# Reading a minibinder's interface with an HD-GYP domain protein

The surface in question belongs to an HD-GYP domain-containing protein from Anaerosporomusa subterranea. It is mostly helical, a patch of hydrophobic side chains bordered by charged ones, and a 63-residue minibinder covers it with two helices. Every structure and binding effect here is a computed prediction, and nothing has been measured.

Target sequence: MGGLTNELTSFIKFAKAIDARNSCNGKHSERVAKLMVDFAEHLAFSREEINLAYLSGVMHDIGKIGVPEIILNKPARLTKREFAIVKRHPGVGAEMLSGISGFEKIAEAVRYHHERVDGKGYPYGLQGQRIPFLSRMLALCDAYDAMTTIRCYRKPFTSDRALGEIAQLSGTQFDPEISREFTSIVVDSQGV

Starting binder sequence: EIFDEDDLIILLLKMFKVFLKIYKKDGYDPKEYREWFIKVIKEFFEEYGNEEMFEKFMEKLDK

Modelled complex:
């Protein structure tokens, strides 16, 4: 992480404050950022690339400031209209970040982190490798955290169950190569 | 070098403009979403411990 200014640290705290509005999942972005760093280290990224992975994880849900708390914390499945509001957060987050010099790659990663490799994601329906690499990593780390932590409307999966779901969605929701590498990281962290 | 205090406030004002566009386009109550955004910013600056920055944000927001 090192080398952050006080102002950048303040902005990171702001992103964490947006995340904390989710009463059922208030440290989600911090856990995703840690997963992104662990993943980037596994892939032997440079220090600069690891910093981008960290910031992308911390910032990925900053656009949820545009989601009312009643929708964000709803203890049931969202209606189509409510989900349409939530689906704006990648674009909103990317637009917020695009005004910051040096954040262009982070904004890109955030904009596409809900794209699916099969082209059925949002906001643009990008397919395969047209989705930025950091976005494909984010999609997996985000989904893994969502499956393995407490949510308002379901209990968390075990790590093994979450990996099973990822394997089933490899090639549709998730990039197959990234899924394989992520599974390796999680298995290694379990001490096996 | 990436930010100073004014740059953070300018960024937050840009975020507010994006927020307004979304809520206006979708027909939500303008007073409700303005109050919501201000509440989030106030809570952020309270955690950060910088009342002066919140006051600066509010001054620029009202212009």
């Amino acid at each position: 992480m090192g080398g952050l200014t006080n102002e950048l640290t303040s902005f990171i705290k702001f992103a964490k404050a947006i995340d904390a509005r989710n009463s059922c999942n208030g440290k989600h972005s911090e856990r995703v950022a840690k997963l992104m760093v662990d993943f980037a280290e596994h892939l032997a990224f440079s220090r600069e690339e690891i910093n981008l992975a960290y910031l992308s994880g911390v910032m990925h849900d900053i656009g949820k400031i545009g989601v009312p708390e009643i929708i964000l914390n709803k203890p049931a499945r969202l209606t189509k209209r409510e989900f349409a509001i939530v689906k704006r957060h990648p674009g909103v987050g990317a637009e917020m970040l695009s005004g910051i010099s040096g954040f262009e790659k982070i904004a890109e990663a955030v904009r596409y982190h809900h794209e699916r490799v099969d082209g059925k994601g949002y906001p643009y329906g990008l397919q395969g490798q047209r989705i930025p690499f950091l976005s494909r990593m984010l999609a997996l780390c985000d989904a893994y955290d969502a499956m393995t932590t407490i949510r308002c409307y379901r209990k968390p999966f075990t790590s093994d169950r979450a990996l099973g779901e990822i394997a089933q969605l490899s090639g549709t929701q998730f990039d197959p190569e990234i899924s394989r590498e992520f599974t390796s990281i999680v298995v290694d962290s379990q001490g096996v | 070098e990436i930010f100073d205090e004014d740059d953070l406030i300018i960024l937050l004002l840009k975020m507010f403009k994006v927020f307004l566009k979304i809520y206006k386009k979708d027909g939500y109550d303008p007073k409700e979403y303005r109050e919501w955004f201000i509440k989030v910013i106030k809570e952020f600056f309270e955690e950060y411990g910088n009342e002066e920055m919140f006051e600066k944000f509010m001054e620029k927001l009202d212009k």

Each design makes one or two replacements in the best design so far and is compared with it.

## The second helix and the N-terminal region

Binder I41, in the second helix, rests against target F14. Is I41->R predicted to strengthen the binder's hold?

Result: No, predicted binding gets weaker, and the starting design stays. The variant cannot be placed reliably, perhaps because a charged arginine is a poor partner for an aromatic ring in a hydrophobic patch.

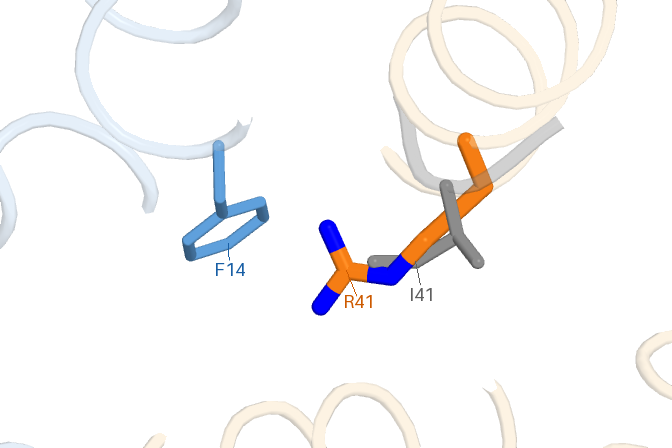
I41->R beside target F14, with the old side chain gray, the new one orange and the target's residues blue. Each close-up shows one of several predicted models, with close polar atoms joined by dashes; the discussion ignores those that don't recur across predictions.

Binder F3, in the N-terminal loop, touches target E7, L8 and I100, while binder F19, in the first helix, touches target I65 and G66. Does the variant with F3->W and F19->V hold on more tightly in the model?

Result: Seemingly not; its grip stays similar, and neither replacement is kept. Binder W3 trades target L8 for F11, and V19 reaches only target G66. Binder Y23 loses its hydrogen bond to target G66, while binder W36 picks up target I65, so gains and losses may cancel.

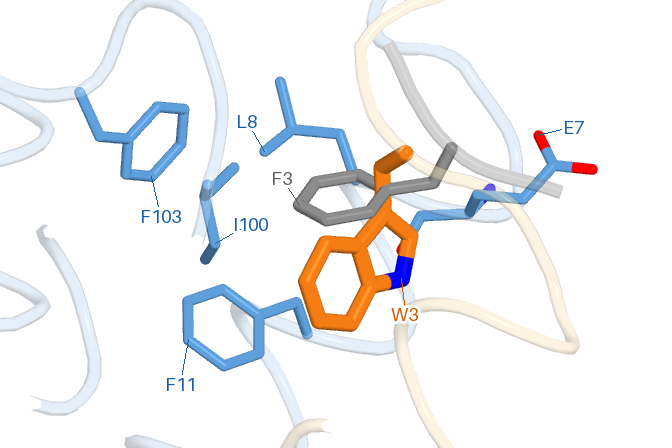
F3->W among target E7, L8, F11 and I100.

Binder M15, in the first helix, nestles among target F11, F14, I62 and M96. Is predicted binding preserved when M15->N is combined with F3->L in the loop?

Result: No, it is reduced, and the pair is dropped. No dependable pose emerges. A short, polar asparagine among hydrophobic neighbours is the likelier culprit, but the two replacements are not separated.

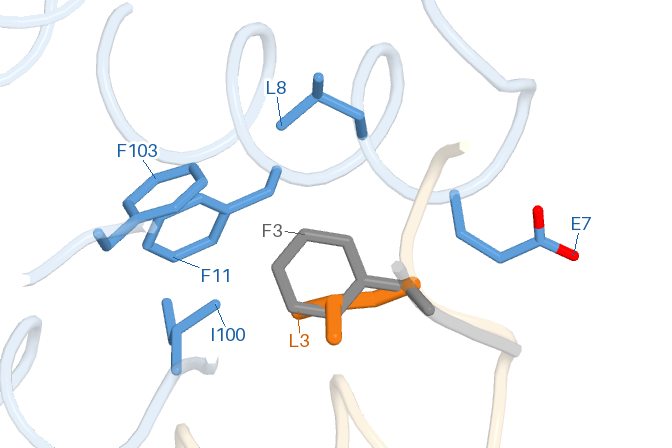
F3->L, overlaid on the earlier pose, near target E7, L8, F11 and I100.

Binder F44, in the second helix, lies along target S10, K13 and F14. True or false: the F44->Y variant is predicted to bind less tightly than the best design so far.

Result: False; predicted binding is roughly equal, and F44 stays. Tyrosine retains the ring, which may be enough, but the variant's position is uncertain, so this tolerance is doubtful.

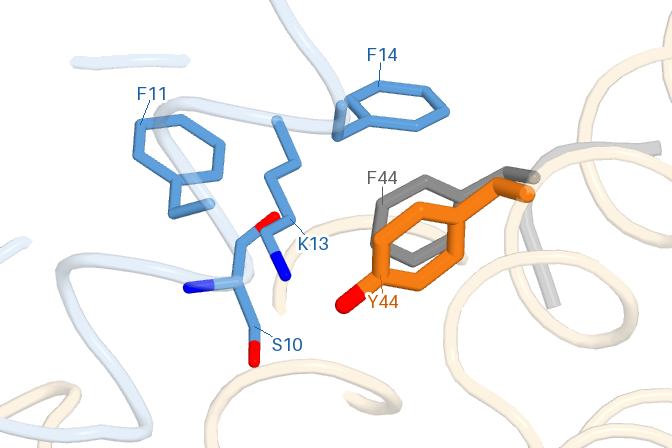
F44->Y, overlaid on the earlier pose, near target S10, K13 and F14.

Binder I2, in the loop, only grazes target S101, and binder L11, in the first helix, meets target F11 and I100. What do I2->T and L11->Y do to predicted binding?

Result: Nothing notable; it holds steady, and neither is adopted. Binder T2 makes no lasting contact, and Y11 meets the same partners as the leucine, so the larger ring appears to add little.

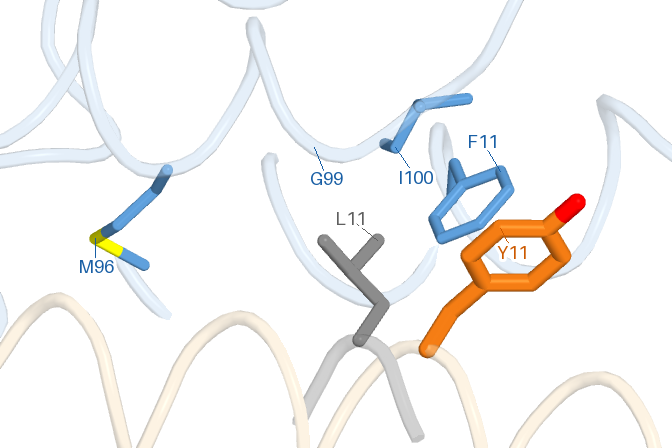
L11->Y beside target F11 and I100.

Binder Y23, in the first helix, touches target G66 and hydrogen-bonds to its backbone, while binder F3 still lies against target E7, L8 and I100. Are F3->Y and Y23->Q together predicted to strengthen the hold?

Result: Yes, predicted binding strengthens, and this becomes the best design so far. Binder Q23 hydrogen-bonds to target R88, Y3 merely brushes target E7, and binder F37 gains contact with target F14. A slight reseating of the binder could be responsible, though neither replacement can be credited alone.

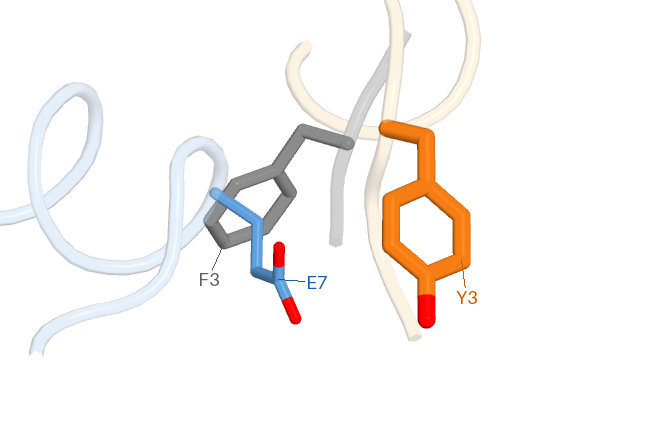
F3->Y near target E7, with the old binder overlaid on the new pose.

## The first helix and its neighbours

Binder V18, midway along the first helix, touches target E95 and M96. Does the V18->E variant hold on more tightly in the model?

Result: Seemingly yes, and E18 is carried forward. It lies against target E95, bringing two negative charges together, which ordinarily costs energy. The contacts do not explain this gain.

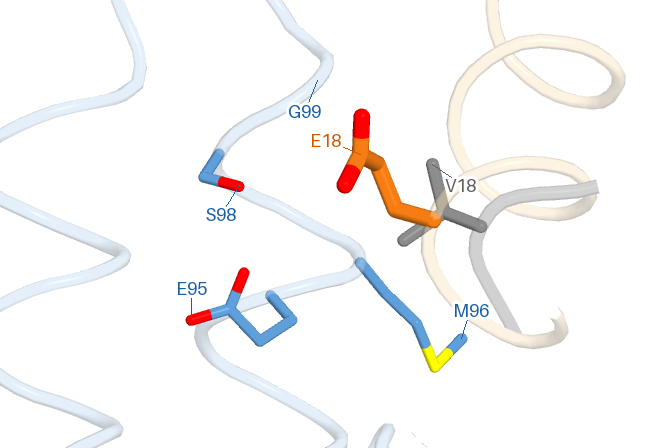
V18->E near target E95, M96, S98 and G99.

Binder D26, at the end of the first helix, forms a salt bridge with target R88. Is predicted binding preserved in the D26->F variant?

Result: No, it is sharply reduced, and D26 stays. The model finds no convincing placement. Phenylalanine cannot answer the arginine's positive charge, so the missing salt bridge is a likely cause.

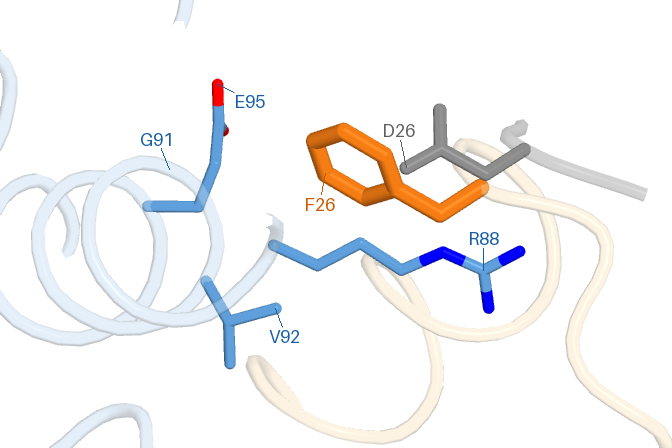
D26->F near target R88, G91, V92 and E95.

Binder F19 now sits among target I65, G66, V92 and M96. True or false: the F19->Y variant is predicted to bind less tightly than the best design so far.

Result: True, predicted binding is far weaker, and F19 remains. The pose becomes unreliable. Since valine was tolerated here alongside F3->W, the trouble is probably the added hydroxyl, which lengthens the side chain and needs a polar partner in largely nonpolar surroundings.

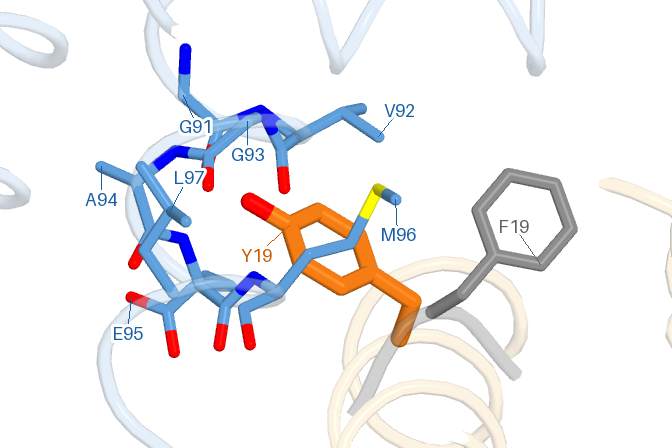
F19->Y, overlaid on the earlier pose, near target V92, E95 and M96.

Binder M15 reaches target F11, F14, I62, M96 and I100, one helical turn from binder F19 and its contacts. What does combining M15->F with F19->Y do to predicted binding?

Result: It weakens it greatly, and both are discarded. Again there is no trustworthy pose. F19->Y causes a large predicted loss by itself, so we learn only that phenylalanine at binder position 15 does not rescue it.

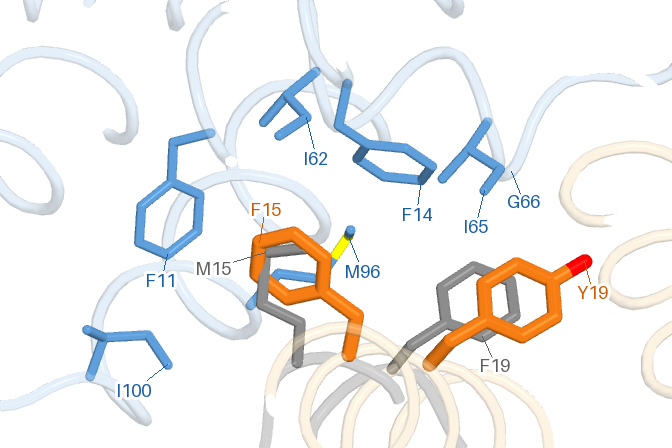
M15->F and F19->Y among target F11, F14, I62, I65, G66 and M96.

In the first helix, binder L12 leans on target F14, and binder E18 on target E95. Are L12->A and E18->N predicted to strengthen the hold?

Result: No, predicted binding gets weaker, so L12 and E18 stay. Binder N18 hydrogen-bonds to the backbone of target E95, M96 and S98, but A12 has no regular partner, and binder M15 loses target I62. Lost hydrophobic contact may outweigh the new bonds, although either replacement could be responsible.

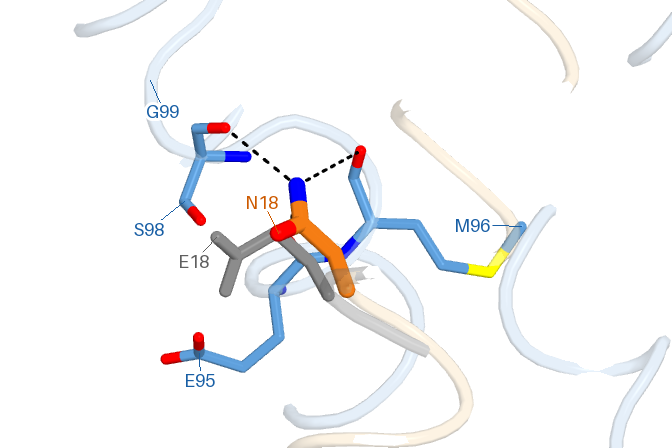
E18->N beside target E95, M96 and S98.

Binder F37, in the second helix, touches target F14, I65 and M96. Does the F37->I variant hold on more tightly in the model?

Result: Seemingly not; its grip loosens a great deal, and F37 is retained. The variant has no well-defined pose. Isoleucine is hydrophobic too, so the site probably needs the reach and flat shape of the ring.

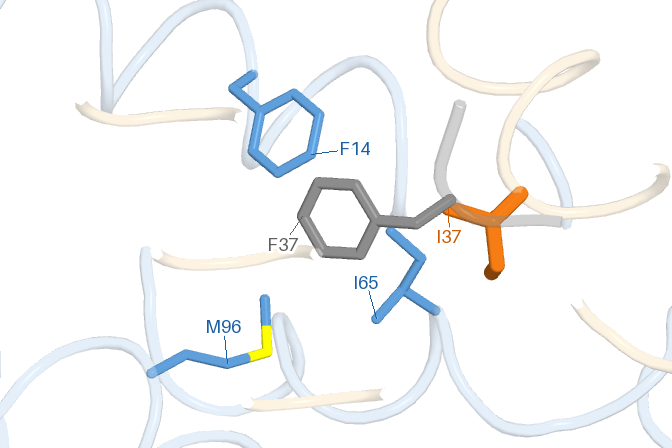
F37->I among target F14, I65 and M96.

Binder L11 now touches only target I100, and binder E18 still crowds target E95. Is predicted binding preserved with L11->M and E18->M?

Result: Yes, essentially preserved, and the best design so far is unchanged. Binder M11 adds target F11, while M18 keeps contact with target E95 without the like charge. Unless the two effects offset each other, the charge at binder position 18 seems to matter little.

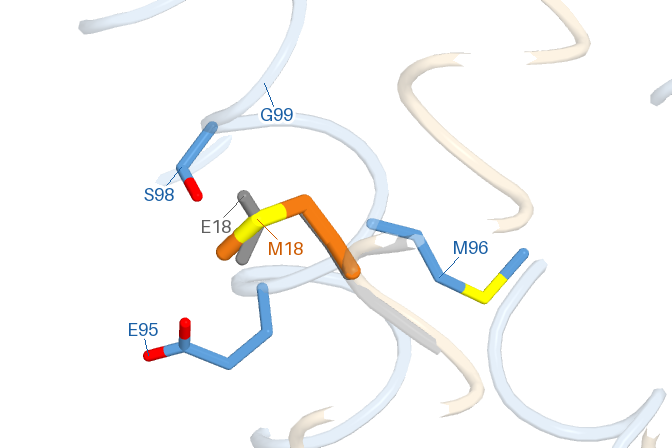
E18->M near target E95 and M96.

## Around target F14 and along the rim

Binder L8, early in the first helix, touches only target S10. True or false: the L8->F variant is predicted to bind less tightly than the best design so far.

Result: False; it is predicted to bind more tightly, and F8 is kept. The ring reaches target F11 and F14 as well as S10, plausibly joining an aromatic cluster that leucine fell short of. The backbones of binder E1 and Y3 also gain hydrogen bonds to target K13 and S10, respectively.

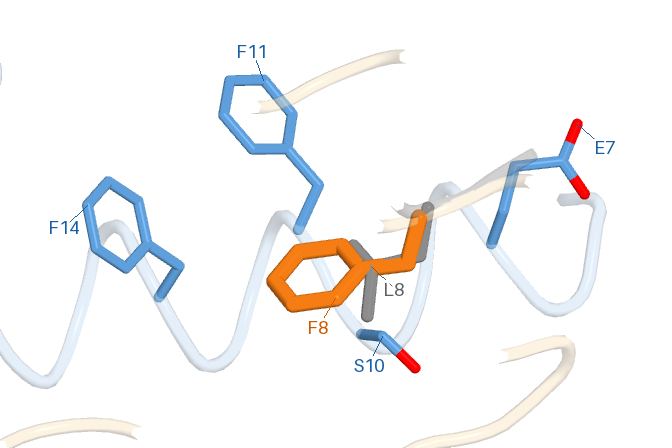
L8->F beside target S10, F11 and F14.

Binder D4, in the loop, sits near the like charge of target E7, and binder K14, in the first helix, touches target G99. What do D4->A and K14->I do to predicted binding?

Result: Nothing notable; it holds steady, and neither is taken up. Binder A4 skims target N6 and E7, and I14 still meets target G99. The loop's two new hydrogen bonds disappear, perhaps cancelling any relief from repulsion.

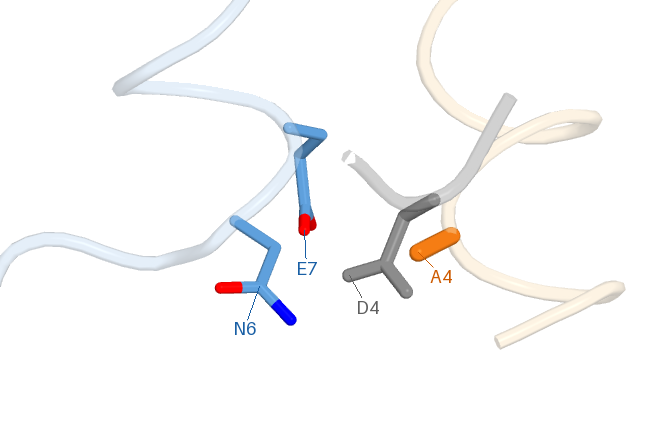
D4->A near target N6 and E7.

Binder D26 still pairs with target R88. With F8 now in place, is D26->F predicted to strengthen the hold?

Result: No, predicted binding gets much weaker, and the aspartate stays. This time we can see binder F26 resting against target R88, with both the salt bridge and binder Q23's hydrogen bond gone. Binder Y28 gains a hydrogen bond to that arginine, but apparently cannot make up for the charge pair.

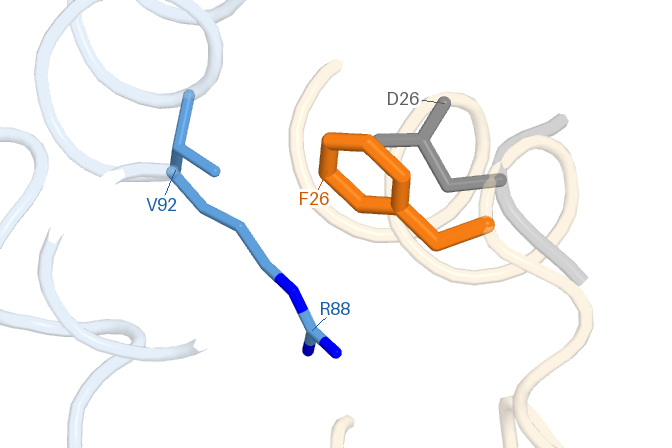
D26->F beside target R88 and V92.

In the second helix, binder W36 touches target E69 and hydrogen-bonds to the backbone of target I65, while binder V40 touches only I65. Does the variant with W36->E and V40->F hold on more tightly in the model?

Result: Seemingly yes, and both are carried forward. Binder E36 makes no consistent contact, whereas F40 spreads across target F14, A17, I18, R21 and I65. Filling that hollow is the likely benefit, but removing the bulky tryptophan may help make room, and neither is tested alone.

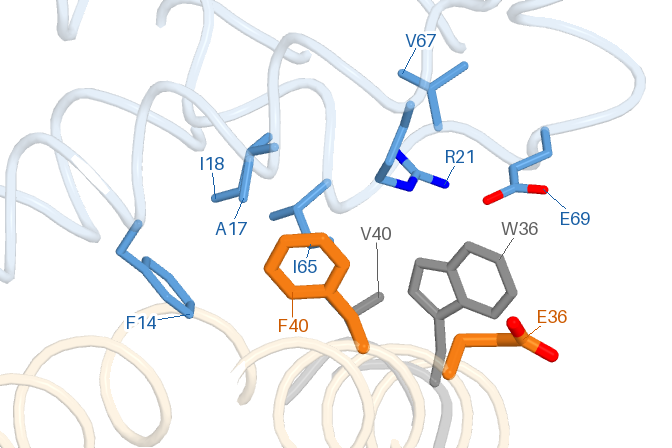
V40->F and W36->E near target F14, A17, I18, R21, I65 and E69.

Binder E1, at the N-terminus, holds target K13 through a salt bridge and a backbone hydrogen bond, and binder F19 remains among target I65, G66, V92 and M96. Is predicted binding preserved with E1->R and F19->S?

Result: No, it is reduced, and both are rejected. Binder R1 keeps the backbone bond but loses the salt bridge, and the small S19 hardly reaches target V92, E95 and M96. Either the lost charge pair or the vacated hydrophobic space could account for the decline.

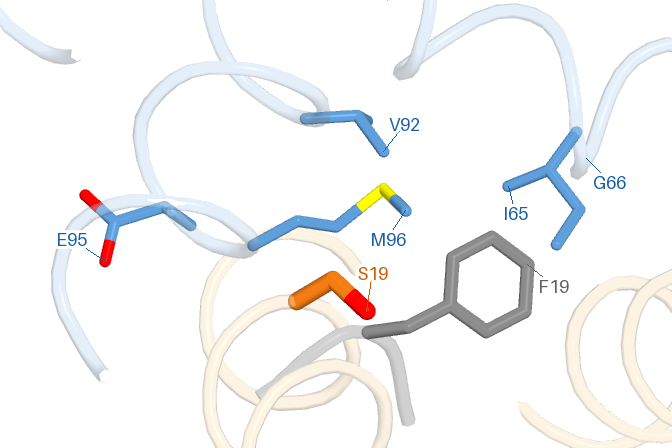
F19->S among target I65, G66, V92, E95 and M96.

## What this target wants from a binder

The overall best design carries F3->Y, L8->F, V18->E, Y23->Q, W36->E and V40->F. It is predicted to bind far better than the starting design, with a confidently modelled interface.

Final binder sequence: EIYDEDDFIILLLKMFKEFLKIQKKDGYDPKEYREEFIKFIKEFFEEYGNEEMFEKFMEKLDK

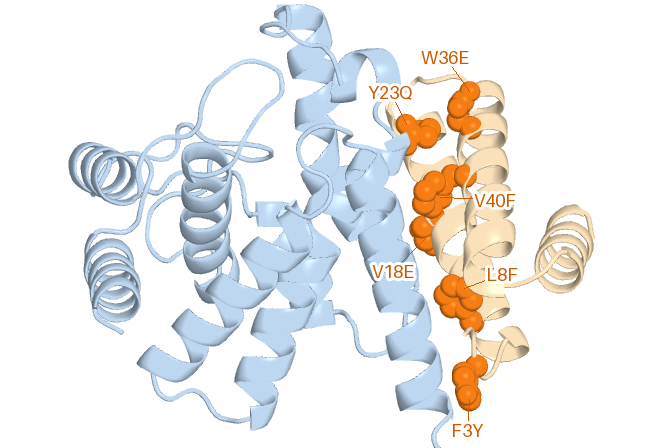
The whole final complex, with the target pale blue, the binder pale orange and the side chains that differ from the start as orange spheres.

The predictions favor hydrophobic coverage centred on target F14, which binder F8, L12, M15, F37, F40, I41 and F44 all touch. Phenylalanine outperforms leucine at binder position 8 and isoleucine at 37, and looks well suited to 40, though that evidence comes from a pair. Binder F19 extends the coverage to target I65, V92 and M96.

At the rim, they favor an acidic side chain at binder position 26 facing target R88, with Q23 as a possible second partner. The salt bridge from binder E1 to target K13 may also help. Glutamate outperforms valine at binder position 18 for unclear reasons, and methionine may serve as well. Binder positions 2, 4, 11 and 14 appear forgiving, judging from paired replacements.

The predictions argue against tyrosine at binder position 19, arginine at 41 and giving up the charge at 26. More tentatively, they discourage small or polar side chains at binder positions 12, 15 and 19, where this target presents a largely nonpolar surface.